Target, the DUF397 domain-containing protein from Pseudoclavibacter: MSLLEIPRPSAPQSAVEATPRRLRWLSPANGLWVAMRETPTGDDFAGFVELVQGEFRAHDGQGTFLGAFESRESGRDAIEGAAR

Starting antibody Fv, numbered sequentially along each chain: VH: QVQLVQSGAEVKKPGSSVKVSCKASGGNFKNSVYGWVRQAPGQGLEWVGSVFVFSGRSNYARKFQGRVTITADKSSNIAYMELTSLRFEDTAVYYCAREEFFFVGSPSHQLYPPIGVWGQGTTVTVSS VL: QSALTQPPSASGSPGQSVTISCTGTYNDIDDIDAVSWYQQHAGKVPKLMIFEDSIRPSGVPDRFSGSKSGNTASLTVSGLQAEDEADYYCSSYPNDEPQYVFGGGTKLTVL

The two are predicted to dock like this:
């Protein structure tokens, strides 16, 4: 998961890495919040939070389960941390 | 560009079921939400429900709860709507629709995406 | 539709401005959110004209403008042209029951 900057250098290139843009959060359906990041090649899917039986379950942009949380904010924080 | 091509017209008897397909080309199918909107003859638009392809999570209007199933097949890029226990008042054009994720406004603002892409519609006629 | 109320018709002459309203059915104090507007010509599929209350997608003329105040959204069509004759639908997630809801539609006639 990664970031918008056009040069998209690999991190070890000693280039100064620009601060990643914040993820943009959308609520396209009831109990669903999707994180997107704009990239040079289009929109980058950064993950989602789903409300399932009282738990906020977070998955990253690769679909990896990040955990079940007590709040949407905690699930969002997990995805933002995974996206860096 | 994303295009949505739907299956052909259907004529069904009351009490039967119909399953309409919507083939998506272009774009990121798995990262999208596909909705279904119907329009009875001479009437307005009516939202039926949607599916988030990635997780399979669906959401249905209360009116259709229990009679509709909306699904998506990631391997074929096809979304489906199945409506059961058909009635005469289910006669309508059924549109497949994709929610559009626009990158405008504040990044911290939560958005409810609009419908940006529509299929050509599938006419379902319920007749005895 | 019970959740979003639009006038059934509106009209104007070429060059004039017409405003179409979209008002949420009141059950509590919540405002309608993220209002979109759709244009549908007879026999055609709907087209998105406005989203997020006032934002035009690329390709929509700037004579179409949207606004919202409290529980009422408005679509204004200025410089009215013959091709603006169509049905117009608002949509939103009104109140705390988050489902996509359309207004009943407004038939705009260009005189």
């Amino acid at each position: 998961m990664s970031l918008l900057e056009i040069p998209r250098p690999s991190a070890p290139q000693s280039a100064v890495e620009a601060t990643p843009r914040r993820l943009r959060w959308l609520s396209p359906a009831n109990g669903l919040w999707v994180a997107m990041r704009e990239t040079p090649t289009g929109d980058d899917f950064a993950g989602f939070v789903e409300l399932v039986q009282g738990e906020f379950r977070a998955h990253d942009g690769q679909g990896t389960f990040l955990g079940a949380f007590e709040s949407r904010e905690s699930g969002r924080d997990a995805i933002e941390g995974a996206a860096r | 560009q994303v295009q949505l091509v739907q299956s052909g017209a259907e004529v069904k008897k009351p009490g039967s079921s119909v399953k309409v397909s919507c083939k998506a080309s272009g774009g990121n199918f798995k990262n999208s939400v596909y909705g279904w909107v119907r329009q009875a003859p001479g009437q307005g638009l009516e939202w039926v429900g949607s599916v988030f392809v990635f997780s399979g999570r669906s959401n249905y209007a209360r009116k259709f709860q229990g009679r509709v199933t909306i699904t998506a097949d990631k391997s074929s890029n096809i979304a489906y709507m199945e409506l059961t226990s058909l009635r005469f008042e289910d006669t309508a054009v059924y549109y497949c629709a994709r929610e559009e994720f626009f990158f405008v406004g504040s990044p911290s603002h939560q958005l409810y995406p609009p419908i940006g892409v529509w299929g050509q519609g599938t006419t379902v006629t319920v007749s005895s | 539709q019970s959740a979003l109320t639009q006038p059934p018709s509106a009209s104007g002459s070429p060059g004039q401005s017409v405003t179409i309203s979209c008002t949420g059915t009141y059950n509590d104090i919540d405002d309608i959110d993220a209002v979109s507007w759709y244009q549908q010509h007879a026999g055609k599929v709907p087209k998105l004209m406005i989203f997020e209350d006032s934002i035009r997608p690329s390709g929509v003329p700037d004579r179409f403008s949207g606004s919202k105040s409290g529980n009422t959204a408005s679509l204004t069509v200025s410089g009215l042209q013959a091709e603006d004759e169509a049905d117009y639908y608002c949509s939103s997630y009104p109140n705390d029951e988050p489902q996509y809801v359309f207004g009943g539609g407004t038939k705009l006639t260009v005189l």

All structures and binding effects were computed, and none was tested by experiment.

## Design 1: VH G105V

VH G105V gave a predicted loss of binding relative to the starting design. The glycine backbone had hydrogen-bonded to target R24, whereas valine made no stable target contact. A branched side chain may restrict the CDR-H3 conformation that this bond requires.

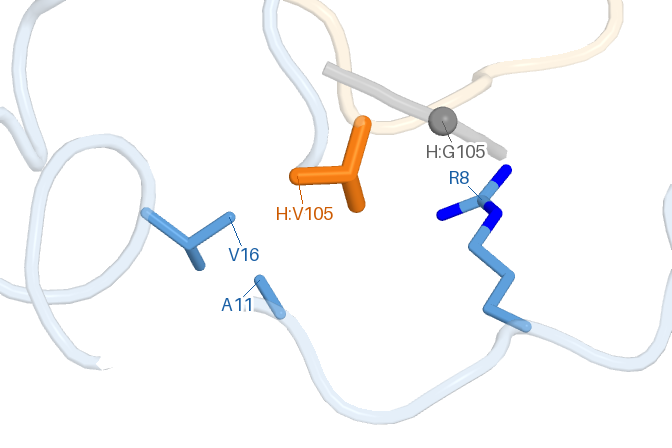
VH G105V near target R8, A11 and V16, with the old binder laid onto the new pose (old side chain gray, new orange, target blue). Throughout, dashed lines are the polar contacts of just the one model drawn; the text follows the consensus of the predictions, so the two can differ.

## Design 2: VH S108W

VH S108W was predicted to diminish binding. Serine had no steady partner, and tryptophan reached target R76, but the pose shifted and VH S106 lost its backbone hydrogen bond to target R24. New hydrogen bonds to target N30 and G31 apparently did not offset the rearrangement.

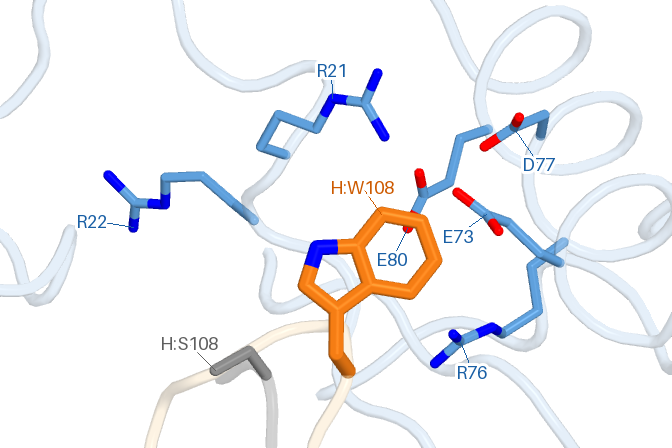
VH S108W beside target R22, E73, R76 and E80.

## Design 3: VH R57K

Predicted affinity decreased with VH R57K in CDR-H2. Arginine had hydrogen-bonded to the backbone of target N30 and L51. Lysine stayed against target G31 and E50 and added L32, but made neither bond, suggesting that positive charge alone could not replace the branched guanidinium group.

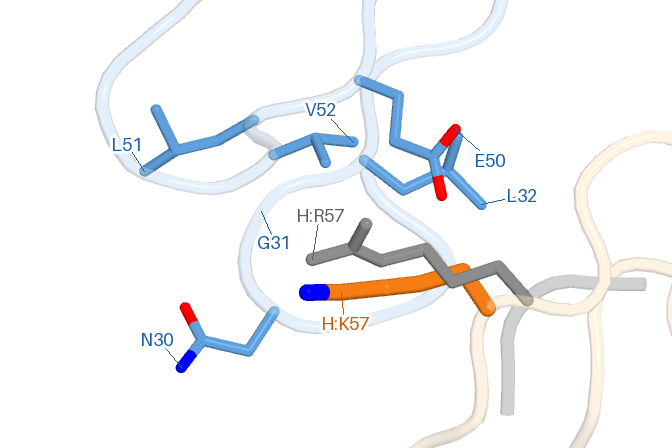
VH R57K with target N30, G31, L32, E50 and L51.

## Design 4: VH F52L, L111F and P113F

The combination of VH F52L, L111F and P113F came out behind in the prediction. In a shifted pose, VH L52 met target P28 instead of the hydrophobic patch of L32, V34, F45 and F48. VH F111 lacked the original backbone hydrogen bond to target S27, and VH F113 only grazed target P28, where proline had rested against L26 and P28. Any of these changes could have contributed.

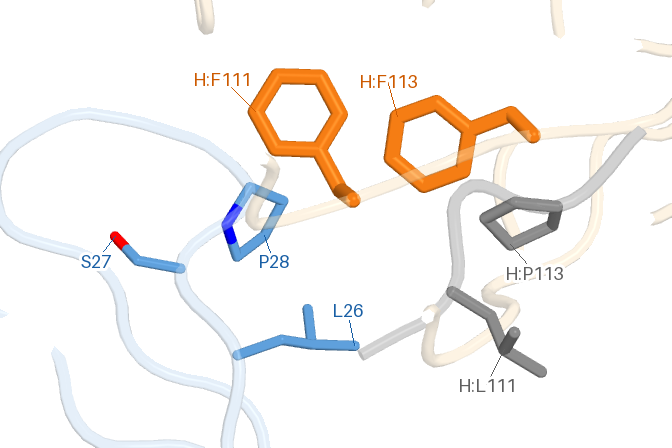
VH L111F and P113F at target L26, S27 and P28, with the old binder laid onto the new pose.

## Design 5: VH N31L

VH N31L in CDR-H1 produced a large predicted loss. Asparagine had lain against target F45, and the leucine variant could not be placed reliably on the target. Leucine would ordinarily suit an aromatic neighbor, so the contacts did not explain this result.

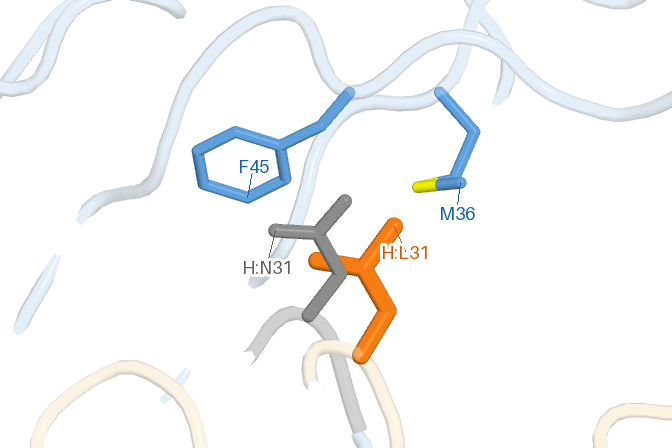
VH N31L near target M36 and F45.

## Design 6: VH F52Q, P107Y and L111H

With VH F52Q, P107Y and L111H, predicted affinity decreased sharply. No dependable pose emerged. VH F52 had covered the target's hydrophobic patch, VH L111 had contacted target L26 and S27, and VH P107 had only brushed target R22 and R24. More polar side chains at 52 and 111 plausibly weakened nonpolar packing, although their effects were not separated.

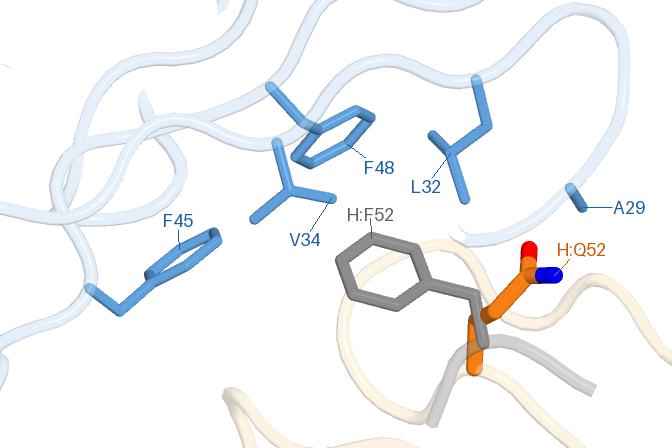
VH F52Q with target L32, V34, F45 and F48.

## Design 7: VH F52L, F54Q and P113G

VH F52L, F54Q and P113G together were predicted to diminish binding greatly, and the binding mode became uncertain. The substitutions removed both CDR-H2 rings that had contacted target F45 and F48, along with the proline against target L26 and P28. Reduced aromatic packing and a more flexible CDR-H3 were both possible causes.

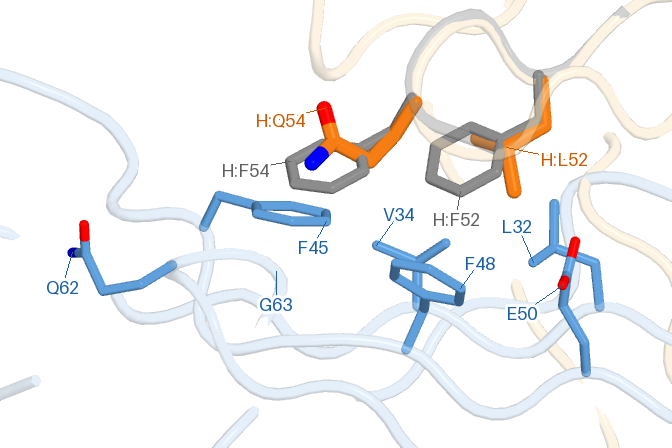
VH F52L and F54Q near target L32, F45, F48 and G63, with the variant laid onto the earlier pose.

## Design 8: VH F101T

A predicted loss followed VH F101T in CDR-H3. Phenylalanine had spanned target L26, P28 and M36, while threonine retained only L26. The smaller, more polar side chain probably covered too little of this nonpolar surface.

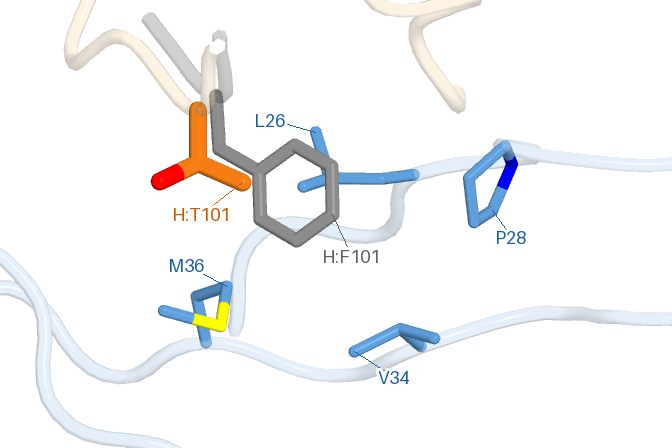
VH F101T with target L26, P28, V34 and M36.

## Design 9: VH F52I, R57K and F103I

The design carrying VH F52I, R57K and F103I came out far behind in the prediction. Its pose was too uncertain to assign contacts. It lacked the ring on the target's hydrophobic patch, the arginine that had bonded to target N30 and L51, and the ring against target R24, M36, R37, E38 and D43. VH R57K had been unfavorable alone, but the larger loss could not be attributed to one substitution.

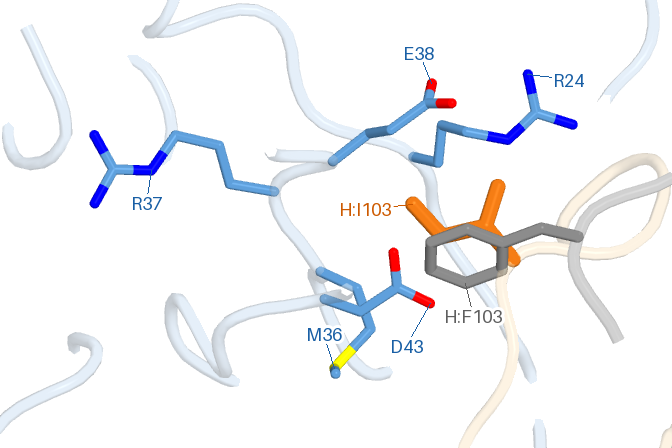
VH F103I among target R24, M36, R37, E38 and D43.

## Design 10: VH F52L

On its own, VH F52L caused a large predicted loss. Phenylalanine had contacted target L32, V34, F45 and F48, and with leucine no reliable complex was obtained. Hydrophobicity alone therefore seemed insufficient here: the patch probably needed a broad, flat ring.

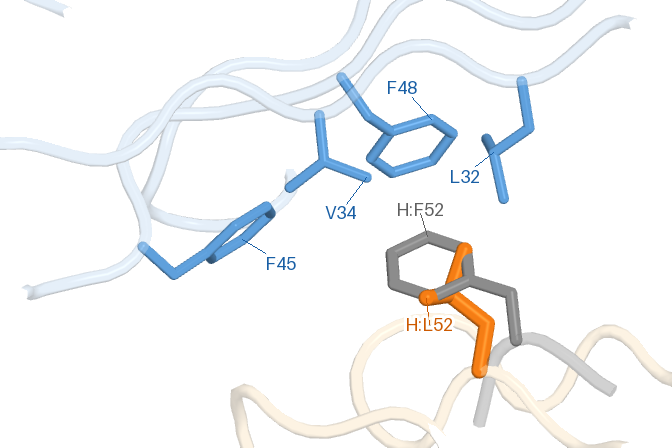
VH F52L at target L32, V34, F45 and F48.

## Design 11: VH Q110E

VH Q110E in CDR-H3 was predicted to boost binding. Glutamine had touched target S27 and hydrogen-bonded to R72. Glutamate kept the S27 contact, added target W25 and formed salt bridges with the helical residues R72 and R76. A negative charge of nearly unchanged size apparently suited these arginines, outweighing the loss of contacts between VH F101 and target M36 and between VL P98 and target N30. This variant replaced the starting sequence as the working design.

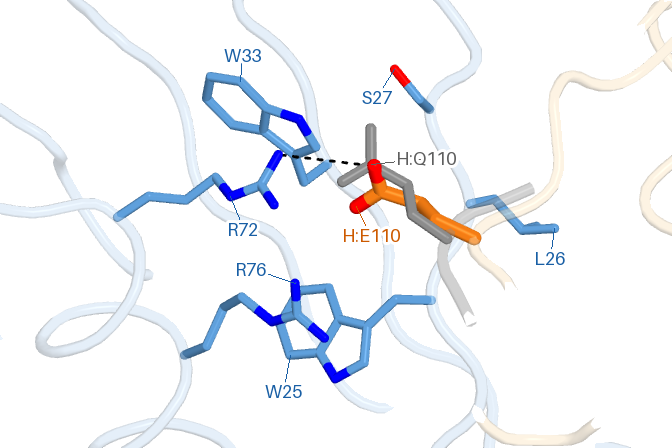
VH Q110E with target W25, S27, R72 and R76.

## Design 12: VH S106W, VL F51I and VL Y93F

Adding VH S106W, VL F51I and VL Y93F to the working design greatly decreased predicted affinity. Tryptophan exchanged the serine's backbone hydrogen bond to target R24 for packing against W25 and R76, and neither new VL residue held a stable contact. The pose shifted, and target E50 lost its hydrogen bond with VH S55 while gaining a salt bridge with VH R57. The bulky tryptophan may have displaced CDR-H3, but it was not tested alone.

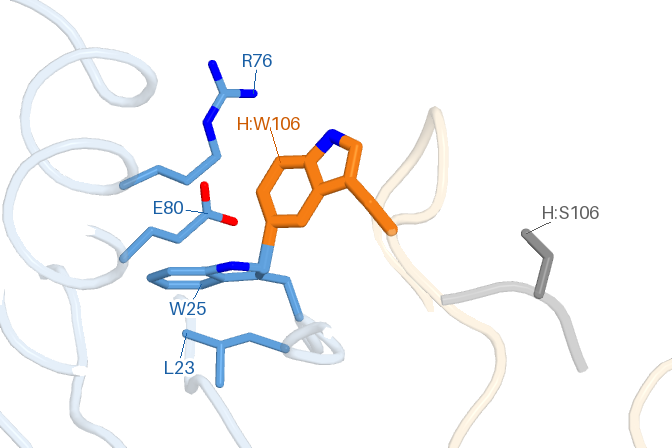
VH S106W near target L23, W25, R76 and E80, with the old binder laid onto the new pose.

## Design 13: VH R57K, VH P113L and VL Y93F

VH R57K, VH P113L and VL Y93F jointly fell behind the working design in the prediction. VH L113 preserved the contacts with target L26 and P28, and VL F93 settled against P28. However, the pose moved, VH S55 lost its hydrogen bond to target E50, and lysine again failed to bond to the backbone of target N30 and L51, consistent with design 3.

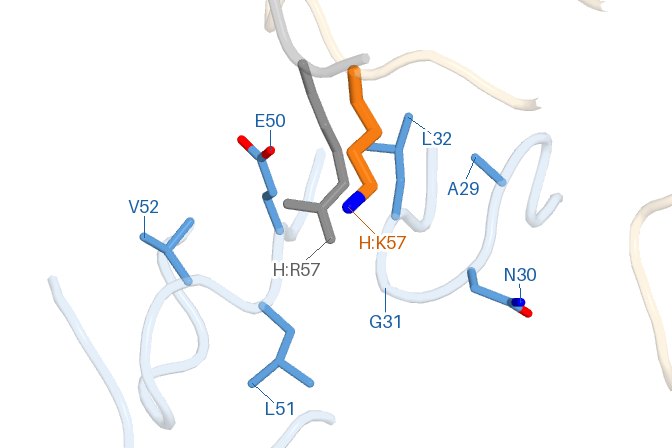
VH R57K with target A29, N30, L32, E50 and L51.

## Design 14: VH G27T, F52I and F103D

A large predicted loss accompanied VH G27T, F52I and F103D, and the antibody could not be positioned with confidence. VH G27 had made no lasting contact, whereas VH F52 had covered the hydrophobic patch and VH F103 had touched target R24, M36 and D43. Removing the ring at 52 may have sufficed, as in design 10. Aspartate at 103 might also have been repelled by target E38 and D43.

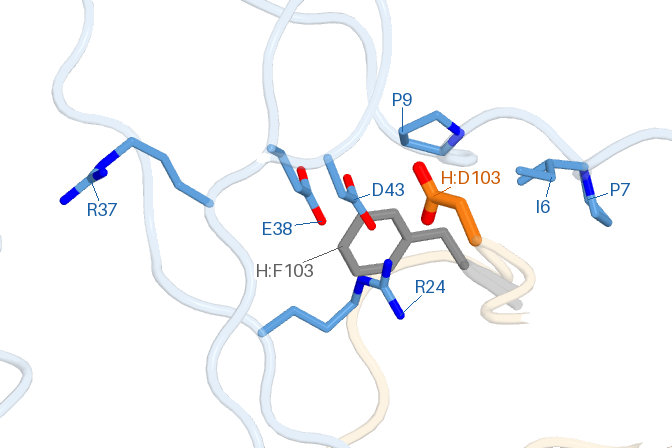
VH F103D near target R24, R37, E38 and D43.

## Design 15: VH N31K, VH F103I and VL N95E

VH N31K, VH F103I and VL N95E together yielded a predicted gain. VH K31 maintained the contact with target F45, VH I103 kept target R24, M36 and D43 while adding L26 and E38, and VL position 95 had no steady partner before or after. The backbones of VH P107 and H109 gained hydrogen bonds to target R24, and target V34 now met VH F101 instead of F52. CDR-H3 may have fitted more closely around R24, although no single substitution could be credited. All three entered the working design.

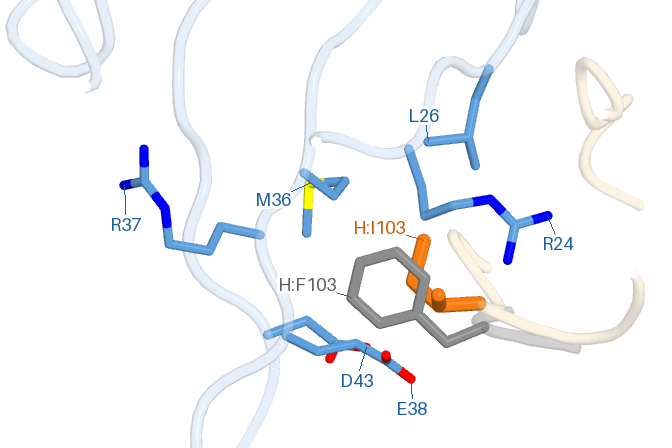
VH F103I with target R24, L26, M36, E38 and D43.

## Design 16: VH H109G

VH H109G left predicted affinity essentially unchanged. The histidine's backbone hydrogen bond to target R24 disappeared, glycine only skimmed target R24 and W25, and VH E110 lost contact with target S27. These interactions seemed dispensable, perhaps because neighboring backbone groups still held R24. The substitution was not retained.

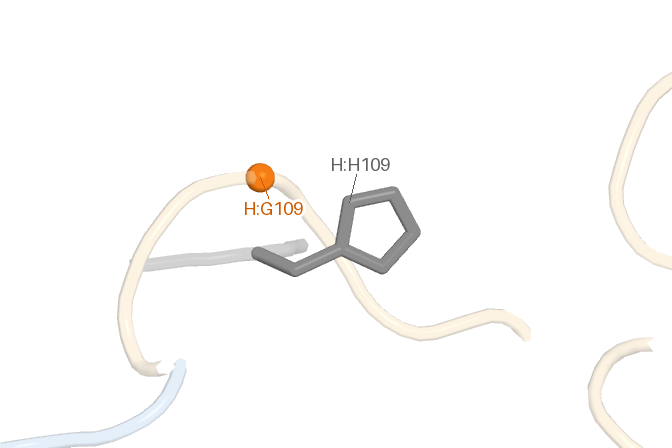
VH H109G, with no target residue close enough to be drawn.

## Final design and target preferences

The best design overall was design 15, carrying VH N31K, F103I and Q110E and VL N95E. It came out far ahead of the start in the prediction, with a confidently modeled interface.

Final sequence: VH: QVQLVQSGAEVKKPGSSVKVSCKASGGNFKKSVYGWVRQAPGQGLEWVGSVFVFSGRSNYARKFQGRVTITADKSSNIAYMELTSLRFEDTAVYYCAREEFFIVGSPSHELYPPIGVWGQGTTVTVSS VL: QSALTQPPSASGSPGQSVTISCTGTYNDIDDIDAVSWYQQHAGKVPKLMIFEDSIRPSGVPDRFSGSKSGNTASLTVSGLQAEDEADYYCSSYPEDEPQYVFGGGTKLTVL

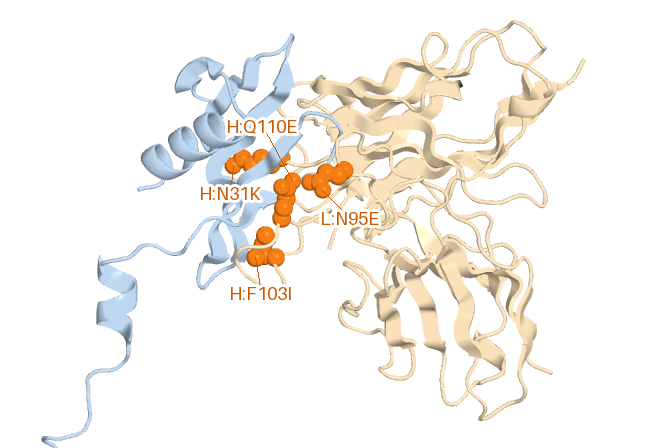
The final complex, with the target pale blue, the binder pale orange and the side chains that differ from the start as orange spheres.

The predictions favored phenylalanine at VH 52, beside VH F54, against the target surface formed by L32, F45 and F48, and a large nonpolar ring at VH 101 over target L26 and P28. They also favored arginine at VH 57 for the backbone of target N30 and L51, and glutamate at VH 110 for target R72 and R76. The CDR-H3 backbone carried much of the remaining interface, bonding to target R24 through the segment around VH G105 and to target W25 and S27 through VH L111. Isoleucine at VH 103 and lysine at VH 31 were favored as part of a combination.

The predictions disfavored every design that replaced VH F52 or R57, as well as leucine at VH 31 and threonine at VH 101. Designs with added bulk at VH 105, 106 or 108 also fell behind, each losing a backbone hydrogen bond to target R24.